Engineer: The target is a GNAT family acetyltransferase from Brevibacterium: MLRPFLAQTVNWSIDSPPLSDAQIAADDVLAGYLDGWGRPGDTGVVILDEEEQAVGAAWVRLPHDGWRGLGWAGDQIPELRIAVDPAAQGNGYGTHLLRAVLDLLRLSGRGSVSLAVHELNTAGEFFAANGFVIAGREGGADILLRSI

The starting binder is an antibody Fv: VH: DVQLQESGPSLVKPSQTLSLTCSVTGDSITNELWSWIRKFPGNRLEYMGFVLSGDDAIYNPSLKSRISITRDTSKNQYYLDLNSVTTEDTATYYCANFNGDYWGQGTLVTVSA VL: DIVLTQSPATLSVTPGNSVSLSCRASQSVSNILHWYQQKSHESPRLLIKYASQSESGIPSRFSGSGSGTDFTLSINSVETEDFGMYFCQQQARFLWTFGGGTKLEIK

Here is the predicted structure of the unmutated complex.
Amino acid sequence: MLRPFLAQTVNWSIDSPPLSDAQIAADDVLAGYLDGWGRPGDTGVVILDEEEQAVGAAWVRLPHDGWRGLGWAGDQIPELRIAVDPAAQGNGYGTHLLRAVLDLLRLSGRGSVSLAVHELNTAGEFFAANGFVIAGREGGADILLRSI
Amino acid sequence: DVQLQESGPSLVKPSQTLSLTCSVTGDSITNELWSWIRKFPGNRLEYMGFVLSGDDAIYNPSLKSRISITRDTSKNQYYLDLNSVTTEDTATYYCANFNGDYWGQGTLVTVSA
Amino acid sequence: DIVLTQSPATLSVTPGNSVSLSCRASQSVSNILHWYQQKSHESPRLLIKYASQSESGIPSRFSGSGSGTDFTLSINSVETEDFGMYFCQQQARFLWTFGGGTKLEIK
Repeated sequence: MLRPFLAQTVNWSIDSPPLSDAQIAADDVLAGYLDGWGRPGDTGVVILDEEEQAVGAAWVRLPHDGWRGLGWAGDQIPELRIAVDPAAQGNGYGTHLLRAVLDLLRLSGRGSVSLAVHELNTAGEFFAANGFVIAGREGGADILLRSI
Repeated sequence: DVQLQESGPSLVKPSQTLSLTCSVTGDSITNELWSWIRKFPGNRLEYMGFVLSGDDAIYNPSLKSRISITRDTSKNQYYLDLNSVTTEDTATYYCANFNGDYWGQGTLVTVSA
Repeated sequence: DIVLTQSPATLSVTPGNSVSLSCRASQSVSNILHWYQQKSHESPRLLIKYASQSESGIPSRFSGSGSGTDFTLSINSVETEDFGMYFCQQQARFLWTFGGGTKLEIK
């Protein structure tokens, strides 16, 4: 269920050629956001429209043996991915997903969360409005951090 | 309005631990990330690190073996401990939020026998 | 570590004249370069973030420009309250570092 949303986070720009599912699966960093889902610290939410179709998802994963995501900020800091289908954007689903996953993190005793957003991706404005700060830049992506 | 104030000793002997407190008013410390920065004689500024929730902090690698930055949400304070100080640690110490919008007034700490 | 080199070390100016302060990074910091002012016996004050974005309440005579490795803080029509130290800081790659500063003083 989350794999289409992972592809959306990877293929955020319409001005760039998209990576195929096979190309994402072959990239150990990108694939690691979902490979072997069900590890300790894995949690996520999916949001459904009125027709019970998944239109967005937010999920987190801790760094694990041999894997660090693009937004790694520390081995105890879960890394977030979040996407809303383009056709469903502008309905508050992103804010709702973010609040829900932050609540799950708080209940599980986590005190912070990170993510990577490409420096040209306008989604960075959404995260800034929701309490994230830029803590660095690596490979053209901003590493964002938020206290919970 | 958010305000920060450093407190602690102004004189510390070599080999001792330098311990400082930053008291934050006007906002909860859970709403931001919080830093320690020091200014040496000669106007050189050095970033020491910042505290994350859940006992995590990110430290200047040159200080990593002897620095600790922690927070106490019930007191709305965060702390600096710097072990095994030398005269080279003489500086004005500042607390600040991560984005640099708010700074304490600074406290001069002299390390001298 | 990314080294930030500020020049000149001291800049003497008559009030009313305009000046430019330079900050050069040892490697690219993209646009994640901030400018601080610090007057005697005061804490640093954030003026400009992300190379060119003025903080709220900062006089319009202050402006920033640059990207990558070369950055400039400009002060049009310097006022007597502007004298003091100016520091650049990068937050693109940890350890976050400061420049050595430029002292702006009355000529």

Which site are we discussing?

Analyst: A surface comprising target strand residues Ser112, Val133 to Glu138, Asp142, Ile143 and Leu145 to Ser147, with loop residues including Ala73, Ile77 and Gly109 to Gly111. All structures and binding outcomes here are computed, not measured. Binder residues carry VH or VL, and numbering runs sequentially along each chain.

Engineer: Is the VH G54Y/VL S30G candidate worse at binding than the start?

Analyst: Yes, it is predicted to be worse. It adds a ring to CDR-H2 and removes a hydroxyl from CDR-L1, but neither design has a reliable pose to explain the decline. The start remains the current lead.

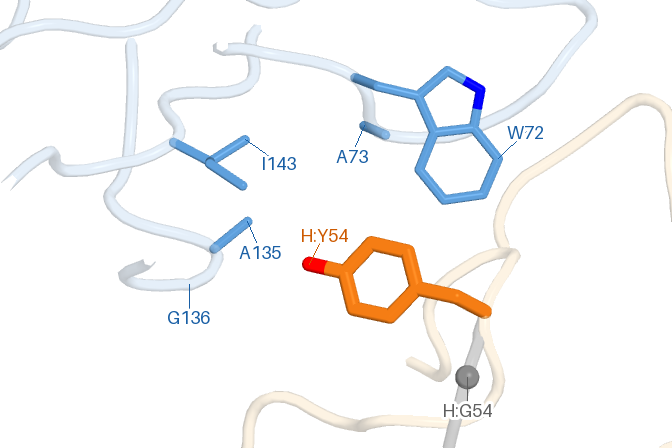
VH G54Y near target Trp72, Ala73 and Ile143, with the old binder overlaid on the new pose, the old residue gray, the new orange and the target blue. Throughout, dashed lines are the polar contacts of just the one model drawn; the text follows the consensus of the predictions, so the two can differ.

Engineer: Tag VH L52V as better, worse or a tie.

Analyst: Worse, by prediction, so it is dropped. Valine shortens this CDR-H2 side chain, but the binder's placement stays uncertain, and so does the cause.

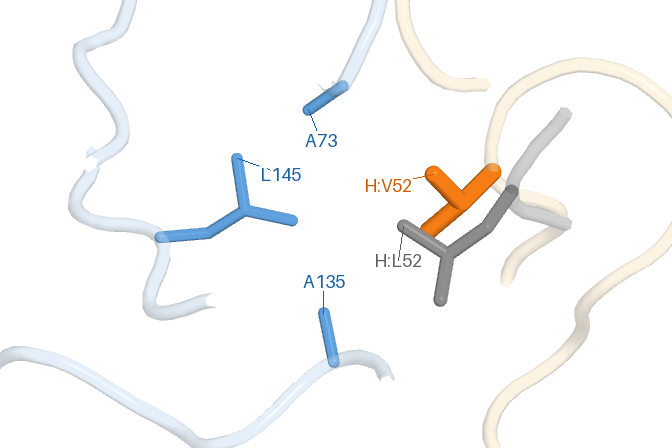
VH L52V near target Ala73, Ala135 and Leu145, with the old binder overlaid on the new pose.

Engineer: How should VH N99E/VL N31Y/VL I32L rank against the current lead?

Analyst: Above it in predicted binding, so it takes over. A credible pose now emerges. In CDR-L1, VL Tyr31 lies against target Arg137 and hydrogen-bonds to Asp142, while VL Leu32 covers target Ile134, Gly136 and Arg137. VH Glu99, in CDR-H3, rests on target Val133. Tyrosine plausibly suits its spot, offering a ring to the arginine and a hydroxyl to the aspartate, but no single mutation can take the credit.

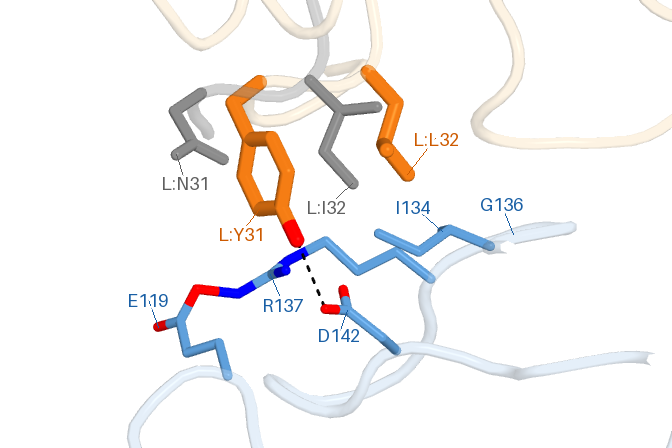
VL N31Y/VL I32L beside target Ile134, Gly136, Arg137 and Asp142.

Engineer: If we introduce VL S30R, should we expect improvement?

Analyst: No, expect a steep decline. VL Ser30 touches and hydrogen-bonds to target Arg137, and with arginine there the binder cannot be placed reliably. A long positive side chain probably crowds and repels the target's own arginine.

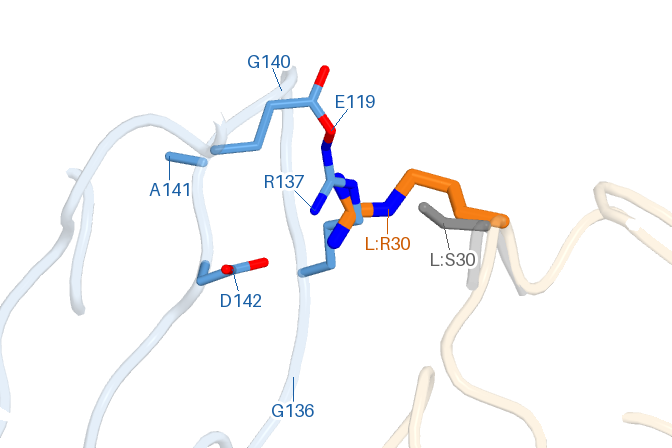
VL S30R overlaid on the earlier pose, near target Glu119, Arg137 and Asp142.

Engineer: What does VH I58F/VL A92F do to binding?

Analyst: Predicted binding strengthens, and both mutations are kept. In CDR-H2, VH Ile58 only grazes target Ala73 and Ile77, whereas phenylalanine settles against both. In CDR-L3, VL Ala92 makes a backbone hydrogen bond with target Arg137, and phenylalanine packs against that residue. VL Phe94 also gains contact with target Ala73 and Ala135, though VH Thr30 loses a hydrogen bond to target Ser147. Fuller packing may explain the pair's advantage.

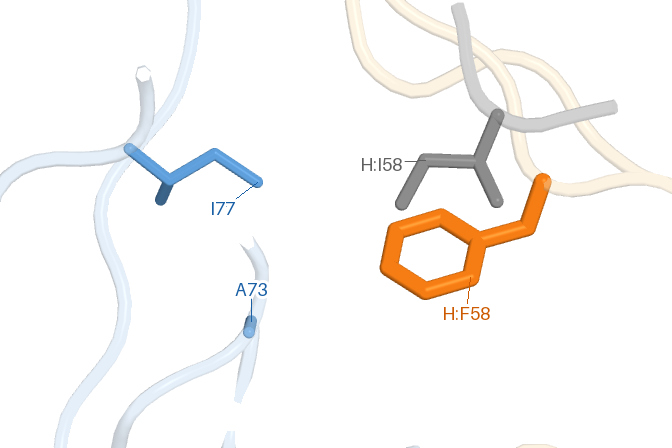
VH I58F beside target Ala73 and Ile77.

Engineer: Is VH T30W/VL Y31I/VL F94Y worse than the current lead?

Analyst: Yes, far worse in the predictions, with no dependable pose. Isoleucine cannot reproduce VL Tyr31's hydrogen bond to target Asp142. VL Phe94 sits on nonpolar target Ala73, Ala135 and Ile143, where a hydroxyl may fit poorly. VH Thr30, which skims target Ser147 and Ile148, becomes much bulkier. Any of these could be responsible.

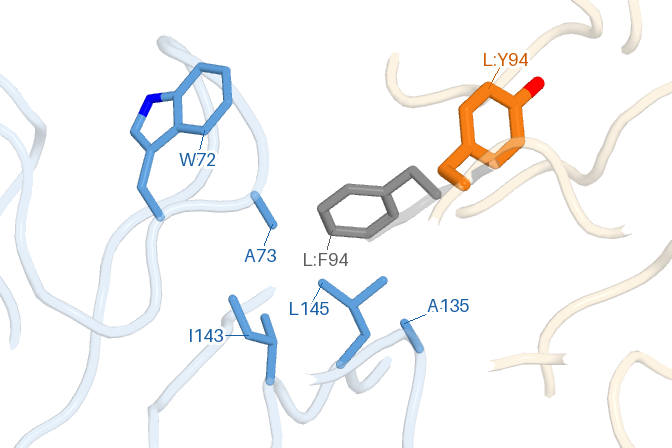
VL F94Y among target Ala73, Ala135, Ile143 and Leu145.

Engineer: Better, worse or a tie for VH L33Y?

Analyst: Worse, by a large predicted margin. This CDR-H1 leucine lies against target Leu145 and Arg146. Tyrosine touches target Val133, Arg146 and Ser147 and hydrogen-bonds to the backbone of Gly131 and Ser147. Those contacts do not explain such a fall, although leaving target Leu145 may matter. Extra hydrogen bonds need not improve a design.

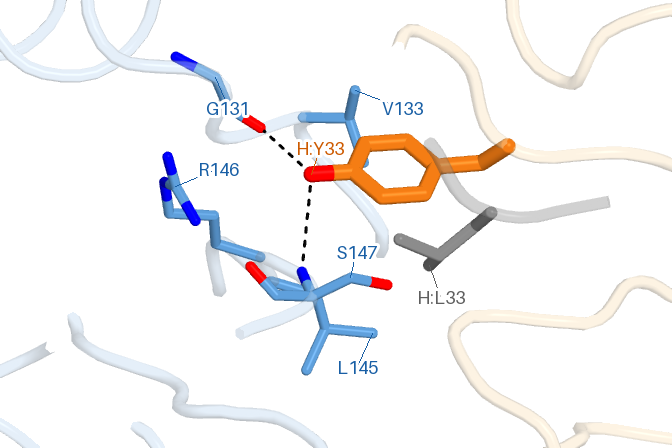
VH L33Y with target Gly131, Val133 and Leu145 to Ser147.

Engineer: Where does VH F58L/VL L32Y/VL R93K rank?

Analyst: Far below the current lead in computed binding, and its pose is uncertain. VH Phe58 gives up the ring that meets target Ala73 and Ile77, and tyrosine may be too large for VL Leu32's place over target Gly136. VL Arg93 forms a salt bridge with target Glu138; lysine keeps the charge but changes reach and geometry. These effects cannot be separated.

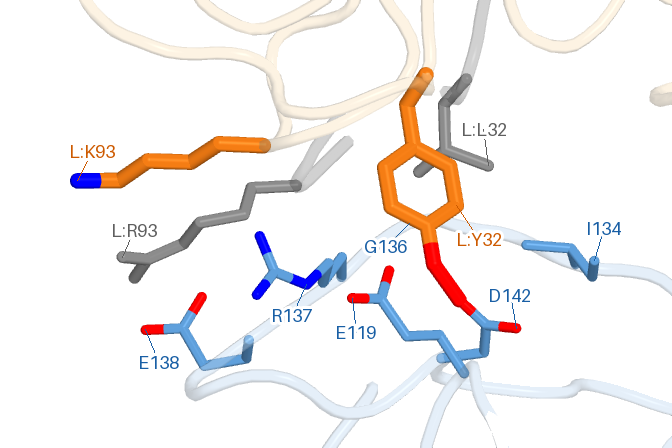
VL L32Y/VL R93K near target Ile134, Gly136, Arg137 and Glu138.

Engineer: Should we expect VH E32R/VL R93Q to improve the binder?

Analyst: No, expect a large decline, with no trustworthy pose. Neutral glutamine cannot keep VL Arg93's salt bridge to target Glu138. VH Glu32 only brushes target Ser147, but reversing its charge could also contribute. Both replacements of VL Arg93 come with other mutations, so its importance is only suggested.

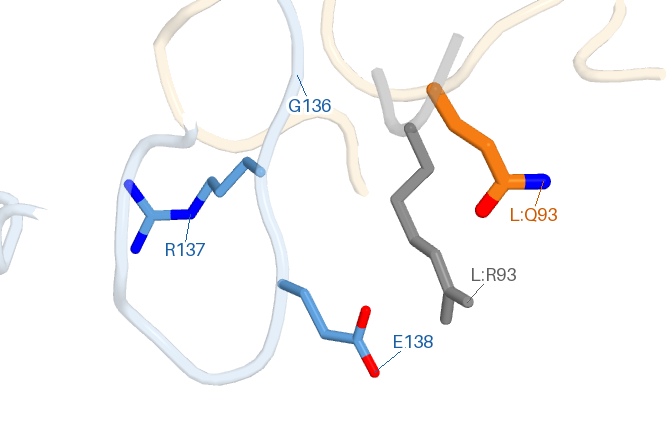
VL R93Q overlaid on the earlier pose, beside target Gly136, Arg137 and Glu138.

Engineer: What consequence does VH S53R/VL S30T have?

Analyst: Modelled binding becomes much weaker, and the pose is no longer clear. VH Ser53 sits against target Gly111, next to Arg110, where arginine could meet crowding and like charge. Threonine adds a methyl group that may disturb VL Ser30's hydrogen bond to target Arg137.

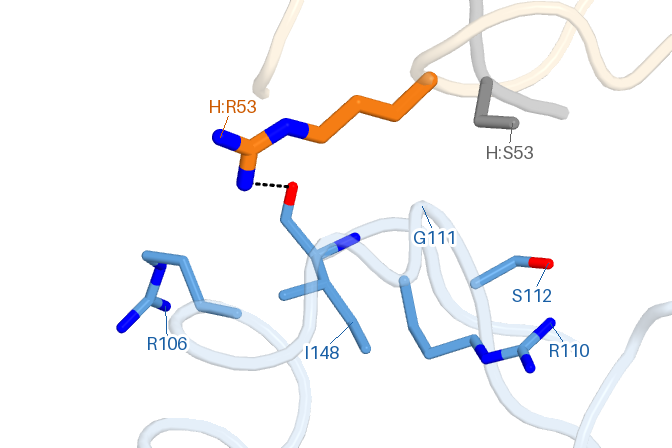
VH S53R near target Arg106, Arg110, Gly111 and Ser112.

Engineer: Does VH F50R/VL L32E bind worse than the current lead?

Analyst: Yes, it is predicted to be far worse, and it finds no convincing placement. VH Phe50 covers target Leu145, and VL Leu32 covers target Ile134, Gly136 and Arg137. Both mutations put charge onto largely nonpolar contacts, probably at a cost in shedding water that the nearby target arginine does not repay.

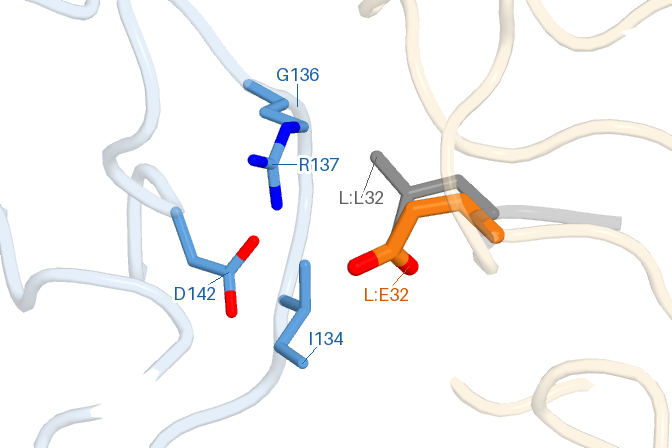
VL L32E overlaid on the earlier pose, near target Ile134, Gly136 and Arg137.

Engineer: Which tag fits VH G54E: better, worse or tie?

Analyst: Better, as predicted, and it becomes the current lead. Neither residue at this CDR-H2 position touches the target consistently. Elsewhere, VL Phe94 gains a backbone hydrogen bond with target Ala135, VH Asp56 meets target Ile77, and VH Thr30 regains its bond to target Ser147. The benefit looks indirect, perhaps from replacing a flexible glycine or altering the loop's charge.

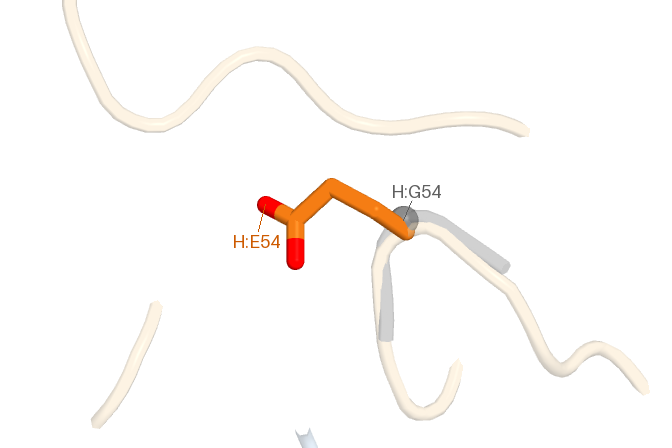
VH G54E, with no target residue close enough to be drawn.

Engineer: How should VH D55R be ranked?

Analyst: About level with the current lead in predicted binding, so it is not adopted. VH Asp55 has no lasting target contact. Arginine reaches the backbone of target Gly109 with a hydrogen bond, but also approaches positive Arg110, and VH Thr30's bond to target Ser147 disappears. The gains and costs may cancel.

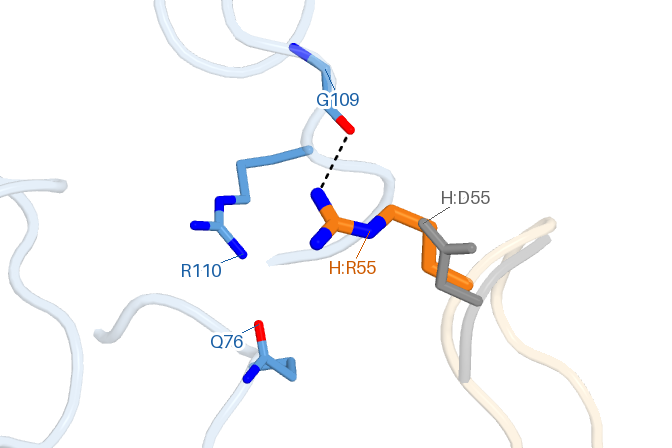
VH D55R near target Gln76, Gly109 and Arg110.

Engineer: With VH F98L/VL S30T, should we expect improvement?

Analyst: No, expect a decline. In CDR-H3, VH Phe98 spans target Val133 and Ala135, while leucine reaches only Val133. VL Thr30 still touches target Arg137 but lacks serine's hydrogen bond, and VL Phe94 loses its backbone bond with target Ala135. New contacts, including VL Trp96 against that alanine, apparently do not compensate.

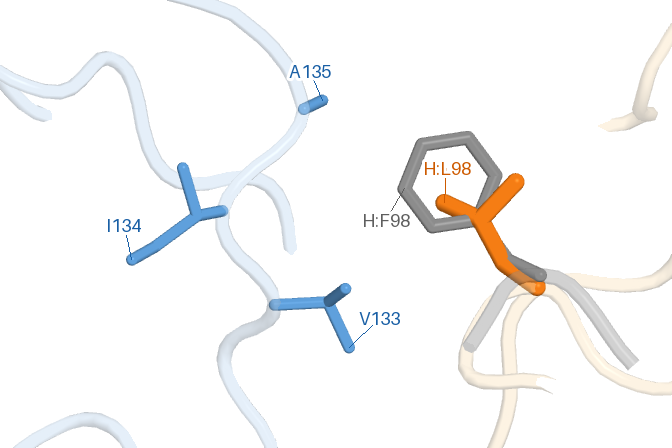
VH F98L beside target Val133, Ile134 and Ala135.

Engineer: What happens to binding with VH L52V/VH D55R/VL Q91N?

Analyst: It is predicted to strengthen, and all three are kept. VH Val52 retains leucine's contact with target Ser112 and backbone hydrogen bond to Ser147, but rests against Ser147 instead of Leu145, which VH Phe58 now reaches. VH Arg55 bonds to the backbone of target Gly109, this time without the close approach to Arg110. VL Asn91 keeps glutamine's hydrogen bond to the backbone of target Ile134. Alone, VH L52V ranks worse in the starting design and VH D55R ties, so context probably matters, though VL Q91N is never isolated.

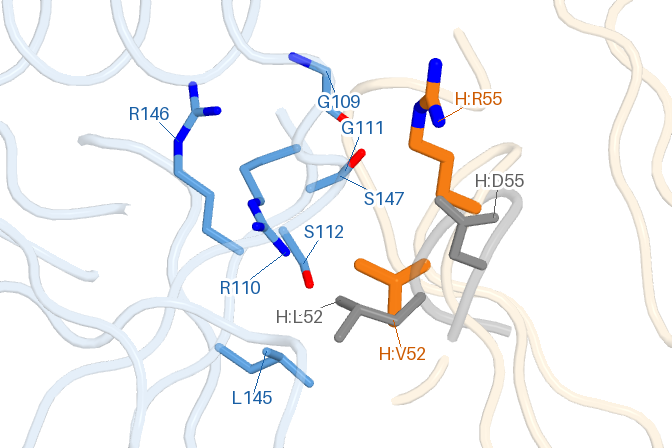
VH L52V/VH D55R near target Gly109, Arg110, Ser112, Leu145 and Ser147.

Engineer: Which design is best overall?

Analyst: That candidate, whose predicted binding is far better than the start's. It carries VH L52V/G54E/D55R/I58F/N99E and VL N31Y/I32L/Q91N/A92F: VH: DVQLQESGPSLVKPSQTLSLTCSVTGDSITNELWSWIRKFPGNRLEYMGFVVSERDAFYNPSLKSRISITRDTSKNQYYLDLNSVTTEDTATYYCANFEGDYWGQGTLVTVSA VL: DIVLTQSPATLSVTPGNSVSLSCRASQSVSYLLHWYQQKSHESPRLLIKYASQSESGIPSRFSGSGSGTDFTLSINSVETEDFGMYFCQQNFRFLWTFGGGTKLEIK

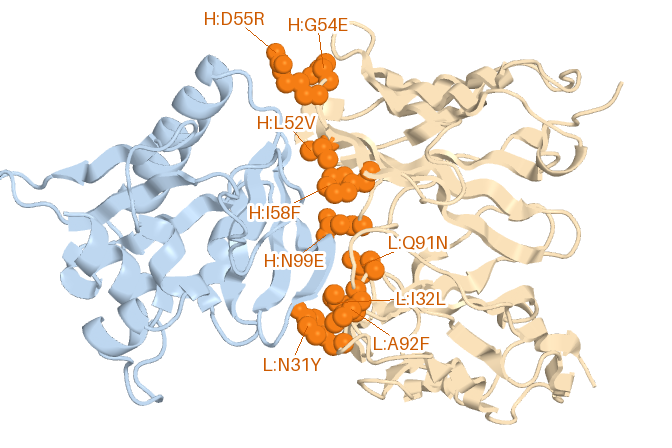
The final complex, with the target pale blue, the binder pale orange and side chains that differ from the start as orange spheres.

Engineer: What does this target want from a binder?

Analyst: The predictions favor nonpolar cover for its strands: VH Leu33, Phe50 and Phe58 around target Leu145, VH Phe98 over target Val133 and Ala135, VL Leu32 on target Ile134, and VL Phe94 on target Ala135 and Ile143. The ring of VH Phe58 also covers target Ala73 and Ile77.

They favor surrounding target Arg137 with small VL Ser30 and aromatic VL Tyr31 and Phe92, with the tyrosine bonding to target Asp142 and VL Arg93 pairing with target Glu138. CDR-L3 adds hydrogen bonds to the target backbone at Ile134, Ala135 and Arg137. Outside direct contact, glutamate is preferred to glycine at VH position 54.

They disfavor arginine at VL position 30 and tyrosine at VH position 33. Less certainly, because the evidence comes from combined mutations, they argue against charge on the nonpolar contacts, arginine at VH position 53, shrinking the interface rings and replacing VL Arg93.